# Fitting a minibinder around a methionine

A loop methionine sits at the heart of this site on the DUF3347 domain-containing protein from Croceibacter atlanticus. The starting design, a 64-residue minibinder, meets it with two of its three helices.

Target: MKRNSYLVLALGLFLVMSCKNNSKDTDTPETVTVNTTAKEIHKAAPTTVEFSSDEVAIAYSGYNAIKTALVNTNFSEAKSKAETSLDTLRKTELKSGYIDALALLAVEDNIDGQREAFEAVTQEMTNLVEGNIATGKLYYQYCPMAFNNKGAYWLSNEEAIRNPYFGDKMLKCGLVERDIE

Starting binder: QQEAQRIYNFFQRQYRESETDEERQEFLERFEQYLKQQIKKTKDRKLRKFLKALLKFVRRLKRQ

Here is the predicted structure of the unmutated complex.
Amino acid sequence: MKRNSYLVLALGLFLVMSCKNNSKDTDTPETVTVNTTAKEIHKAAPTTVEFSSDEVAIAYSGYNAIKTALVNTNFSEAKSKAETSLDTLRKTELKSGYIDALALLAVEDNIDGQREAFEAVTQEMTNLVEGNIATGKLYYQYCPMAFNNKGAYWLSNEEAIRNPYFGDKMLKCGLVERDIE
Amino acid sequence: QQEAQRIYNFFQRQYRESETDEERQEFLERFEQYLKQQIKKTKDRKLRKFLKALLKFVRRLKRQ
């Protein structure tokens, strides 16, 4: 009788301490606090635009993936997407300065070089899509403060501004300059 | 003038879109430098006067 009462009291005390330790252990696994919760992973919106040419559609799909990687300040993803797009386009009949501009981006070895090369990639993509949109529209977007206030453009199938030259530093820096339809 | 309106619309949009004090201060710091450059480059006396007024307002916002 006395030993059983002692056992119940001892178990009660251990359970209370276990609850405290469980609270601390619950705090331990939390990549939530180390997780980049202050840094959202921005995903490419589905392309709802239809192009008059399959090659232009393929090119834009790669462009949008590269842009999204730059929005996320992700060098490795931008490089991987550029290389994949380049390999795909070289198997098509597309003849365009876009392929040359894309090749220059693909060989860059850092995010700043990729962003600098992305200006020419955007200019060439703009040339490809003008007059080749069958349905929908693209947004020609601009940030006046990119590249030490020189300004820079990009294309998006979303009206919302997600700046590929600044990423999270100035994610919403920009305006829609015009529509392309 | 169209250029003054374009610059002011960009400022208003960016200031409104800043969600945190850190984003807002980062924008104001960069936009101050942008305004200084535009003031230096412009030959339009009316535009320069507008930009100087906007620069003064931006500096006031930075101190808040």
């Amino acid at each position: 009788m006395k030993r059983n009462s002692y056992l119940v009291l001892a178990l009660g005390l251990f359970l209370v301490m276990s609850c405290k330790n469980n609270s601390k252990d619950t705090d331990t696994p939390e990549t939530v606090t180390v997780n980049t919760t202050a840094k959202e992973i921005h995903k490419a919106a589905p392309t709802t635009v239809e192009f008059s040419s399959d090659e232009v559609a393929i090119a834009y799909s790669g462009y949008n993936a590269i842009k999204t990687a730059l929005v996320n300040t992700n060098f490795s993803e931008a490089k991987s997407k550029a290389e994949t797009s380049l390999d795909t386009l070289r198997k098509t009949e597309l003849k365009s300065g876009y392929i040359d501009a894309l090749a220059l981006l693909a060989v860059e070895d850092n995010i700043d070089g990729q962003r600098e090369a992305f200006e020419a990639v955007t200019q060439e993509m703009t040339n490809l899509v003008e007059g080749n949109i069958a349905t929908g529209k693209l947004y020609y977007q601009y940030c006046p403060m990119a590249f030490n206030n020189k300004g820079a453009y990009w294309l998006s199938n979303e009206e919302a501004i997600r700046n590929p030259y600044f990423g999270d530093k100035m994610l919403k820096c920009g305006l829609v300059e015009r529509d392309i339809e | 003038q169209q250029e003054a309106q374009r610059i002011y619309n960009f400022f208003q949009r960016q200031y409104r879109e800043s969600e945190t004090d850190e984003e807002r201060q980062e924008f104001l710091e960069r936009f101050e430098q942008y305004l200084k450059q535009q003031i230096k480059k412009t030959k339009d006396r009316k535009l320069r006067k507008f930009l100087k007024a906007l620069l003064k307002f931006v500096r006031r916002l930075k101190r808040q």

All structures and binding effects here are computed, not measured. Each design mutates the reference, the best binder so far.

## Helix 2 and its surroundings

Q: Binder Arg30 lies against target Met145, Phe166 and Met170, near the like charge of Lys169. What does Arg30Leu do?

A: It ranks lower. Leucine keeps those hydrophobic partners in a shifted pose. Removing the repulsion may not compensate for the shorter reach.

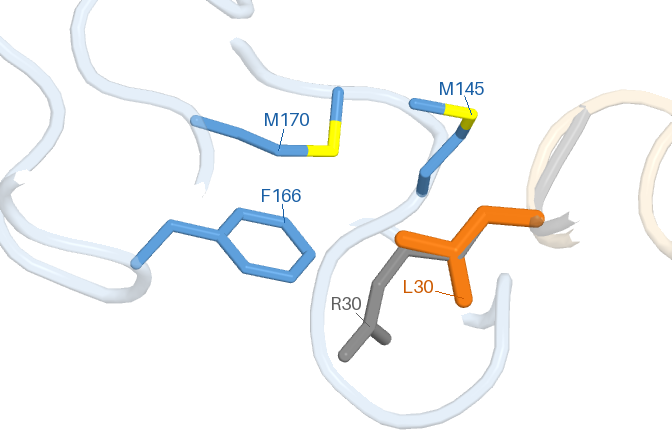
Arg30Leu beside target Met145, Phe166 and Met170, with the old side chain gray, the new one orange and target residues blue. Dashes in these pictures mark polar contacts in a single prediction; the text goes by what most predictions agree on, which may be fewer bonds.

Q: Binder Phe10 contacts target Pro144, Met145, Cys173 and Leu175, Phe27 contacts target Met145 and Met170, and Gln33 grazes target Asn149. What about Phe10Met, Phe27Trp and Gln33His?

A: The trio is predicted to weaken binding. Met10 loses target Met145, and although Trp27 adds target Cys173, both salt bridges to target Lys172 disappear. Reshaping the aromatic cluster may displace its neighbors.

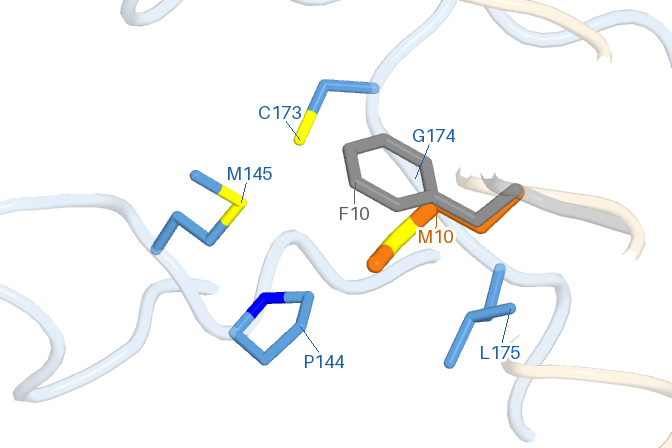
Phe10Met among target Pro144, Met145, Cys173, Gly174 and Leu175.

Q: Binder Glu19 pairs with target Lys172, while Phe27 covers the two target methionines. How do Glu19Tyr and Phe27Val fare?

A: They rank far lower, and the complex cannot be placed reliably. Losing a charge pair and hydrophobic bulk together is a plausible cause.

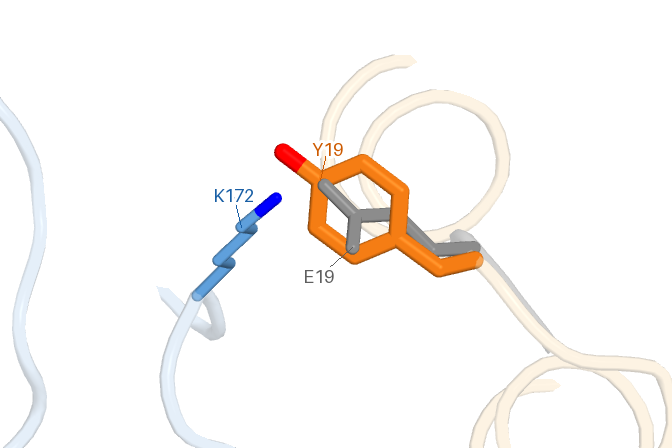
Glu19Tyr overlaid on the earlier pose, near target Lys172.

Q: Binder Glu26 brushes target Lys169 and Met170, and Gln37 rests on target Asn149. What follows from Glu26Thr and Gln37Asp?

A: The pair is predicted to be beneficial and joins the reference. Asp37 hydrogen-bonds to target Asn149 as the pose adjusts. A carboxylate suits an asparagine's amide, though either mutation could be responsible.

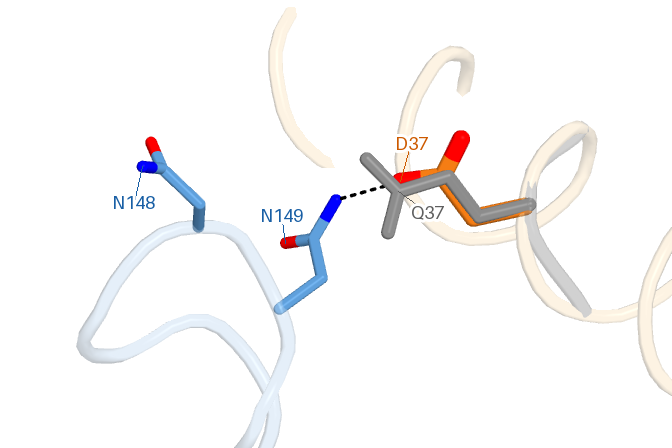
Gln37Asp beside target Asn148 and Asn149.

Q: Binder Arg30 now touches target Met145 and Met170, while Gln33 skims target Asn149. What do Arg30Lys and Gln33Ile do?

A: They are predicted to be deleterious. Lys30 keeps only target Met170, and Ile33 finds no lasting partner. Lysine may lack the broad surface that arginine's flat tip supplies.

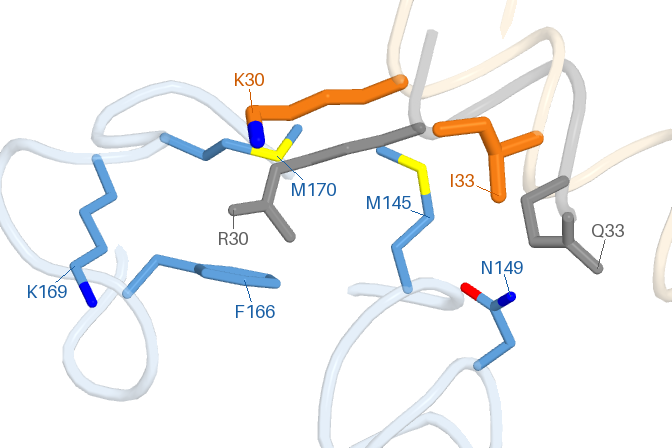
Arg30Lys and Gln33Ile near target Met145, Asn149 and Met170.

## Helix 1 and the rim

Q: Binder Gln14 hydrogen-bonds to the target backbone at Lys172 and Gly174 and touches Cys173. How does Gln14Val compare?

A: It is predicted to strengthen binding and is carried forward. Valine nestles against target Lys172 and Cys173, while binder Glu17 gains a backbone hydrogen bond to that lysine. The compact side chain may let the helix settle better.

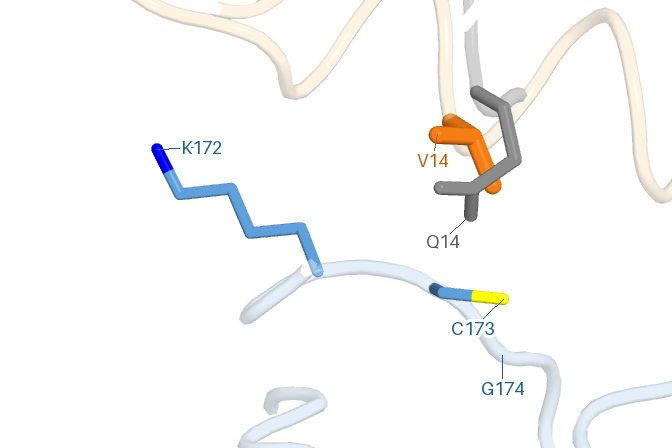
Gln14Val beside target Lys172, Cys173 and Gly174.

Q: Binder Arg13 leans on target Ile161 and Leu175, Glu17 bonds to target Lys172, and binder Lys62 has no regular partner. What about Arg13Lys, Glu17Asp and Lys62Arg?

A: This design ranks higher and becomes the reference. Lys13 retains target Leu175, Asp17 keeps the backbone bond, and binder Glu23 gains a salt bridge to target Lys172. That indirect gain may explain the result, but no mutation is isolated.

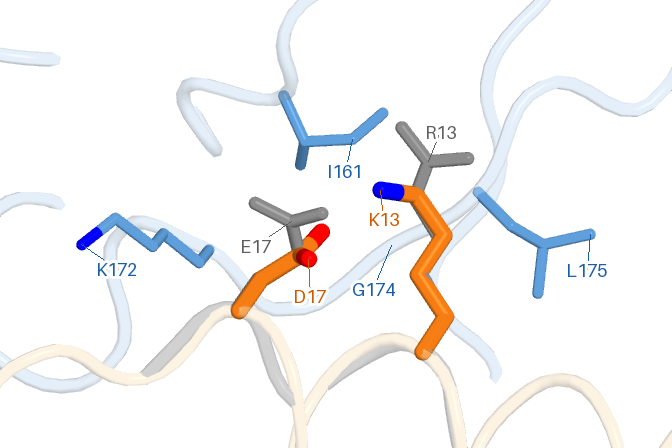
Arg13Lys and Glu17Asp near target Ile161, Lys172, Gly174 and Leu175.

Q: Binder Tyr8 touches target Leu9, Glu22 makes no lasting contact, and Phe27 spans target Met145 and Met170. How do Tyr8His, Glu22Thr and Phe27Leu fare?

A: They are predicted to weaken binding. His8 meets target Leu13 instead, and Leu27 loses target Met145. The missing ring may be the cost, although the other mutations could contribute.

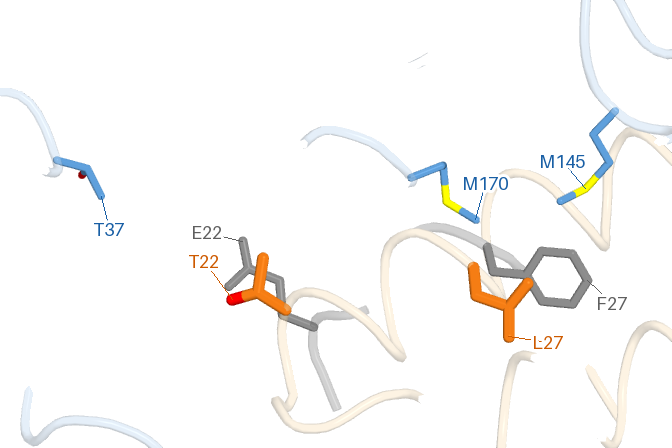
Phe27Leu and Glu22Thr with target Thr37, Met145 and Met170.

Q: Neither Gln12 nor Thr20 of the binder consistently touches the target. What do Gln12Leu and Thr20Ser do?

A: They rank lower. The pose moves and Leu12 grazes target Leu15, but the contacts offer no clear explanation.

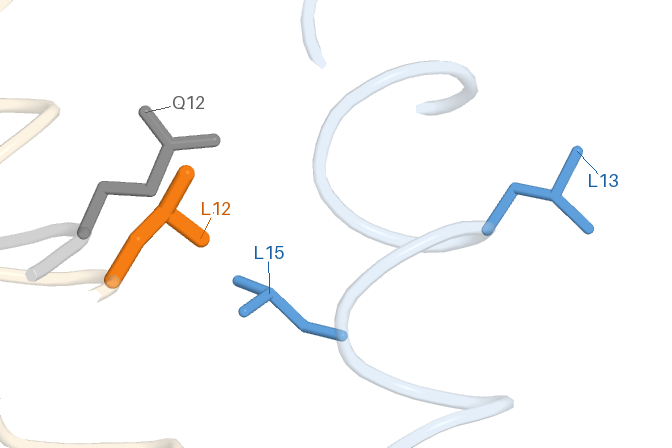
Gln12Leu near target Leu13 and Leu15.

## The methionine patch and its flanks

Q: Binder Tyr15 touches target Val16, and Arg30 currently lies on target Met145, Phe166 and Met170. What comes of Tyr15Trp and Arg30Phe?

A: They are predicted to strengthen binding, and both enter the reference. Phe30 keeps those partners and adds target Lys169, while Trp15 has no stable contact. A neutral ring probably covers the patch without repelling the lysine, though its effect is not separated from that of Trp15.

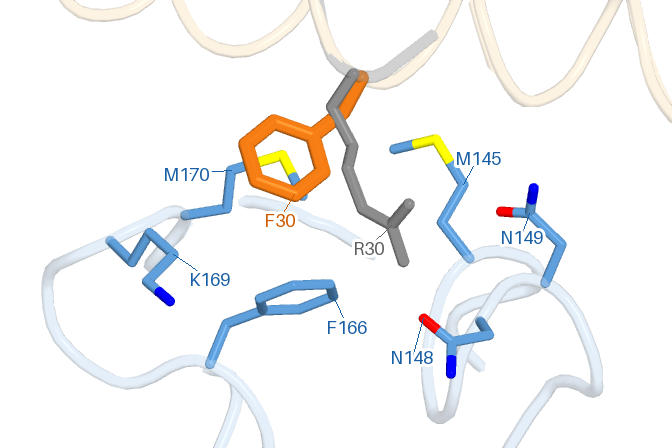
Arg30Phe against target Met145, Phe166, Lys169 and Met170.

Q: With binder Phe30 covering that patch, what does Phe30Tyr do?

A: It is predicted to be neutral, so Phe30 stays. Tyrosine preserves the packing and hydrogen-bonds to target Lys169. The bond may only repay the cost of taking water from the hydroxyl.

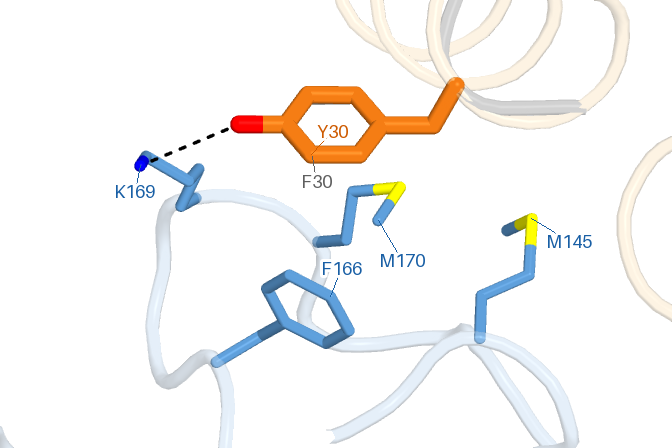
Phe30Tyr beside target Met145, Phe166, Lys169 and Met170.

Q: Binder Arg6 brushes target Tyr142 and Glu177, and Lys13 rests on target Leu175. What about Arg6Asn and Lys13Ala?

A: The design ranks about level, and the reference stands. Asn6 loses regular contact, and Ala13 only skims target Gly174 and Leu175. These long, flexible side chains apparently contribute little.

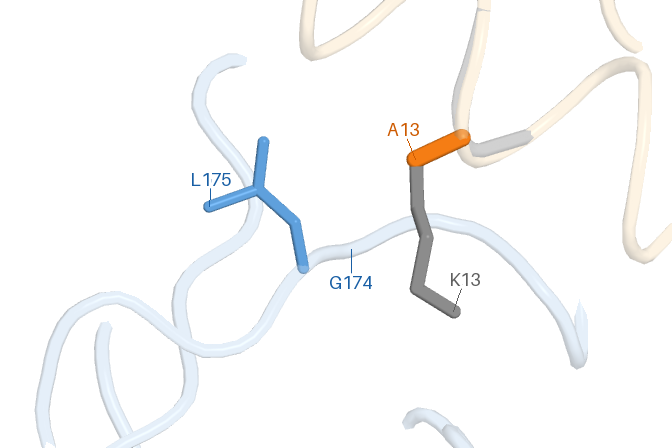
Lys13Ala near target Gly174 and Leu175.

Q: Binder Tyr34 sits against target Pro144, Met145 and Asn149. How does Tyr34Phe compare?

A: It is predicted to be neutral and is not kept. Phenylalanine touches the same residues, suggesting that the ring matters more than the hydroxyl.

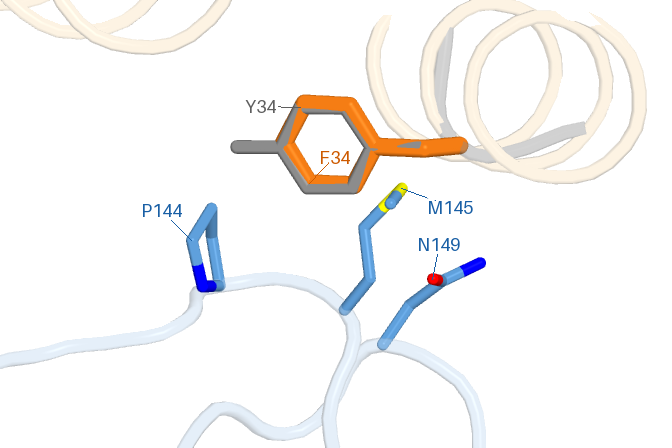
Tyr34Phe against target Pro144, Met145 and Asn149.

Q: Binder Glu23 pairs with target Lys172, and Phe30 stretches from target Met145 to Lys169. What do Glu23Gln and Phe30Met do?

A: They are predicted to be deleterious. Target Lys172 loses that salt bridge and its backbone bond with binder Asp17, while Met30 misses target Lys169. Both the polar and the packing losses may count.

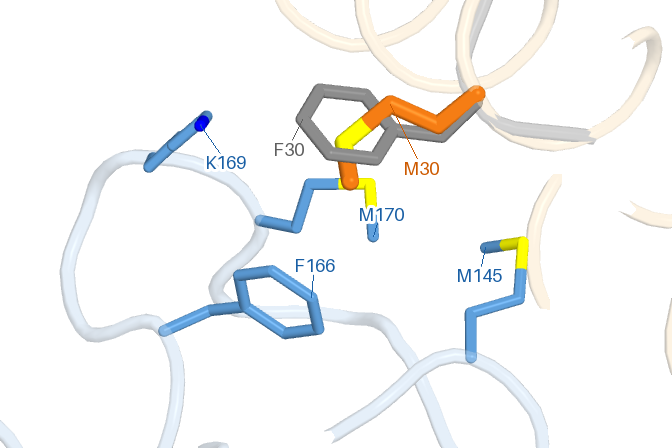
Phe30Met beside target Met145, Phe166, Lys169 and Met170.

Q: Binder Phe30 and Phe31 both press on target Met145. What follows from Phe30Met with Phe31Val?

A: This pair ranks lower. Both new residues still reach target Met145, but the pose shifts and Met30 again lacks target Lys169. The smaller side chains probably cover the patch less fully.

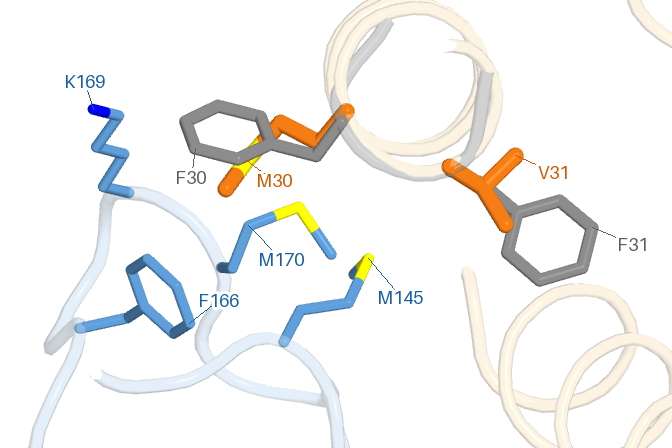
Phe30Met and Phe31Val near target Met145, Phe166, Lys169 and Met170.

Q: Binder Phe10 fits among target Pro144, Met145, Cys173, Gly174 and Leu175, and Gln33 grazes target Asn149. How do Phe10Trp and Gln33Leu fare?

A: They rank far lower. Trp10 hydrogen-bonds to the backbone of target Gly174, and Leu33 remains peripheral. However, binder Glu23 and Asp37 lose their bonds to target Lys172 and Asn149, respectively. The larger ring may lever the binder out of position, though it is not tested alone.

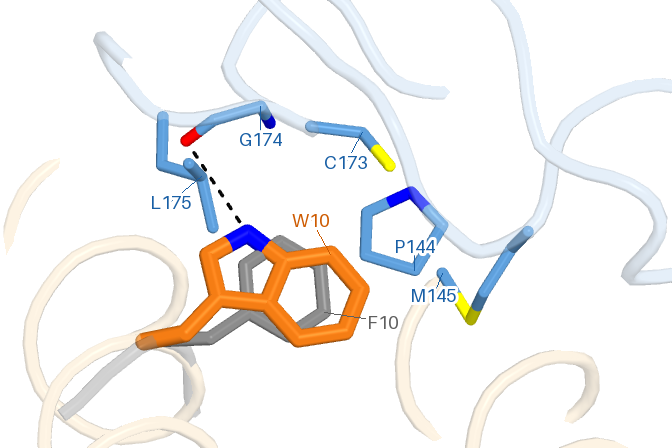
Phe10Trp among target Pro144, Met145, Cys173, Gly174 and Leu175.

## The whole interface

The best design is the reference completed by Tyr15Trp and Arg30Phe. It also carries Arg13Lys, Gln14Val, Glu17Asp, Glu26Thr, Gln37Asp and Lys62Arg. It ranks far higher than the start, and its interface is confidently predicted.

Final binder: QQEAQRIYNFFQKVWRDSETDEERQTFLEFFEQYLKDQIKKTKDRKLRKFLKALLKFVRRLRRQ

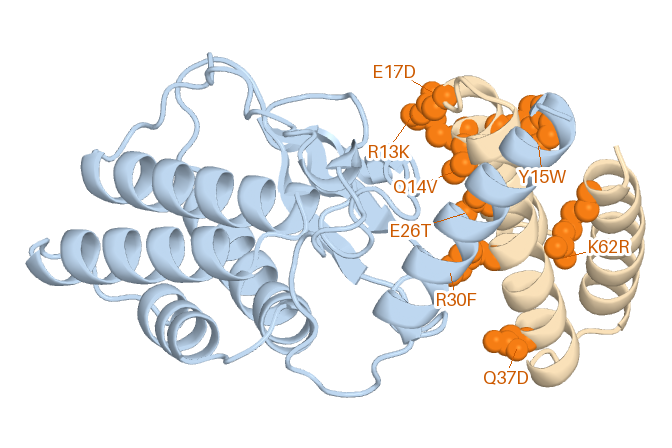
The final complex, with the target pale blue, the binder pale orange and mutated side chains as orange spheres.

The predictions favor aromatic rings around target Met145, supplied by binder Phe10, Phe27, Phe30, Phe31 and Tyr34. Phenylalanine and tyrosine serve about equally at binder positions 30 and 34. Around this core, the favored design places acids: binder Glu19 and Glu23 pair with target Lys172, Asp17 adds a backbone bond to it, and Asp37 bonds to target Asn149. Compact valine is preferred to glutamine at binder position 14, while positions 6 and 13 tolerate shorter side chains.

The predictions disfavor leucine at binder position 30, along with designs that put lysine or methionine there, resize Phe10 or Phe27, shrink Phe31, or remove the acids at 19 or 23. Most of these warnings come from combined mutations, so they are less certain for any single position. Overall, the models favor keeping the rings and charge pairs seated together over adding a hydrogen bond at their expense.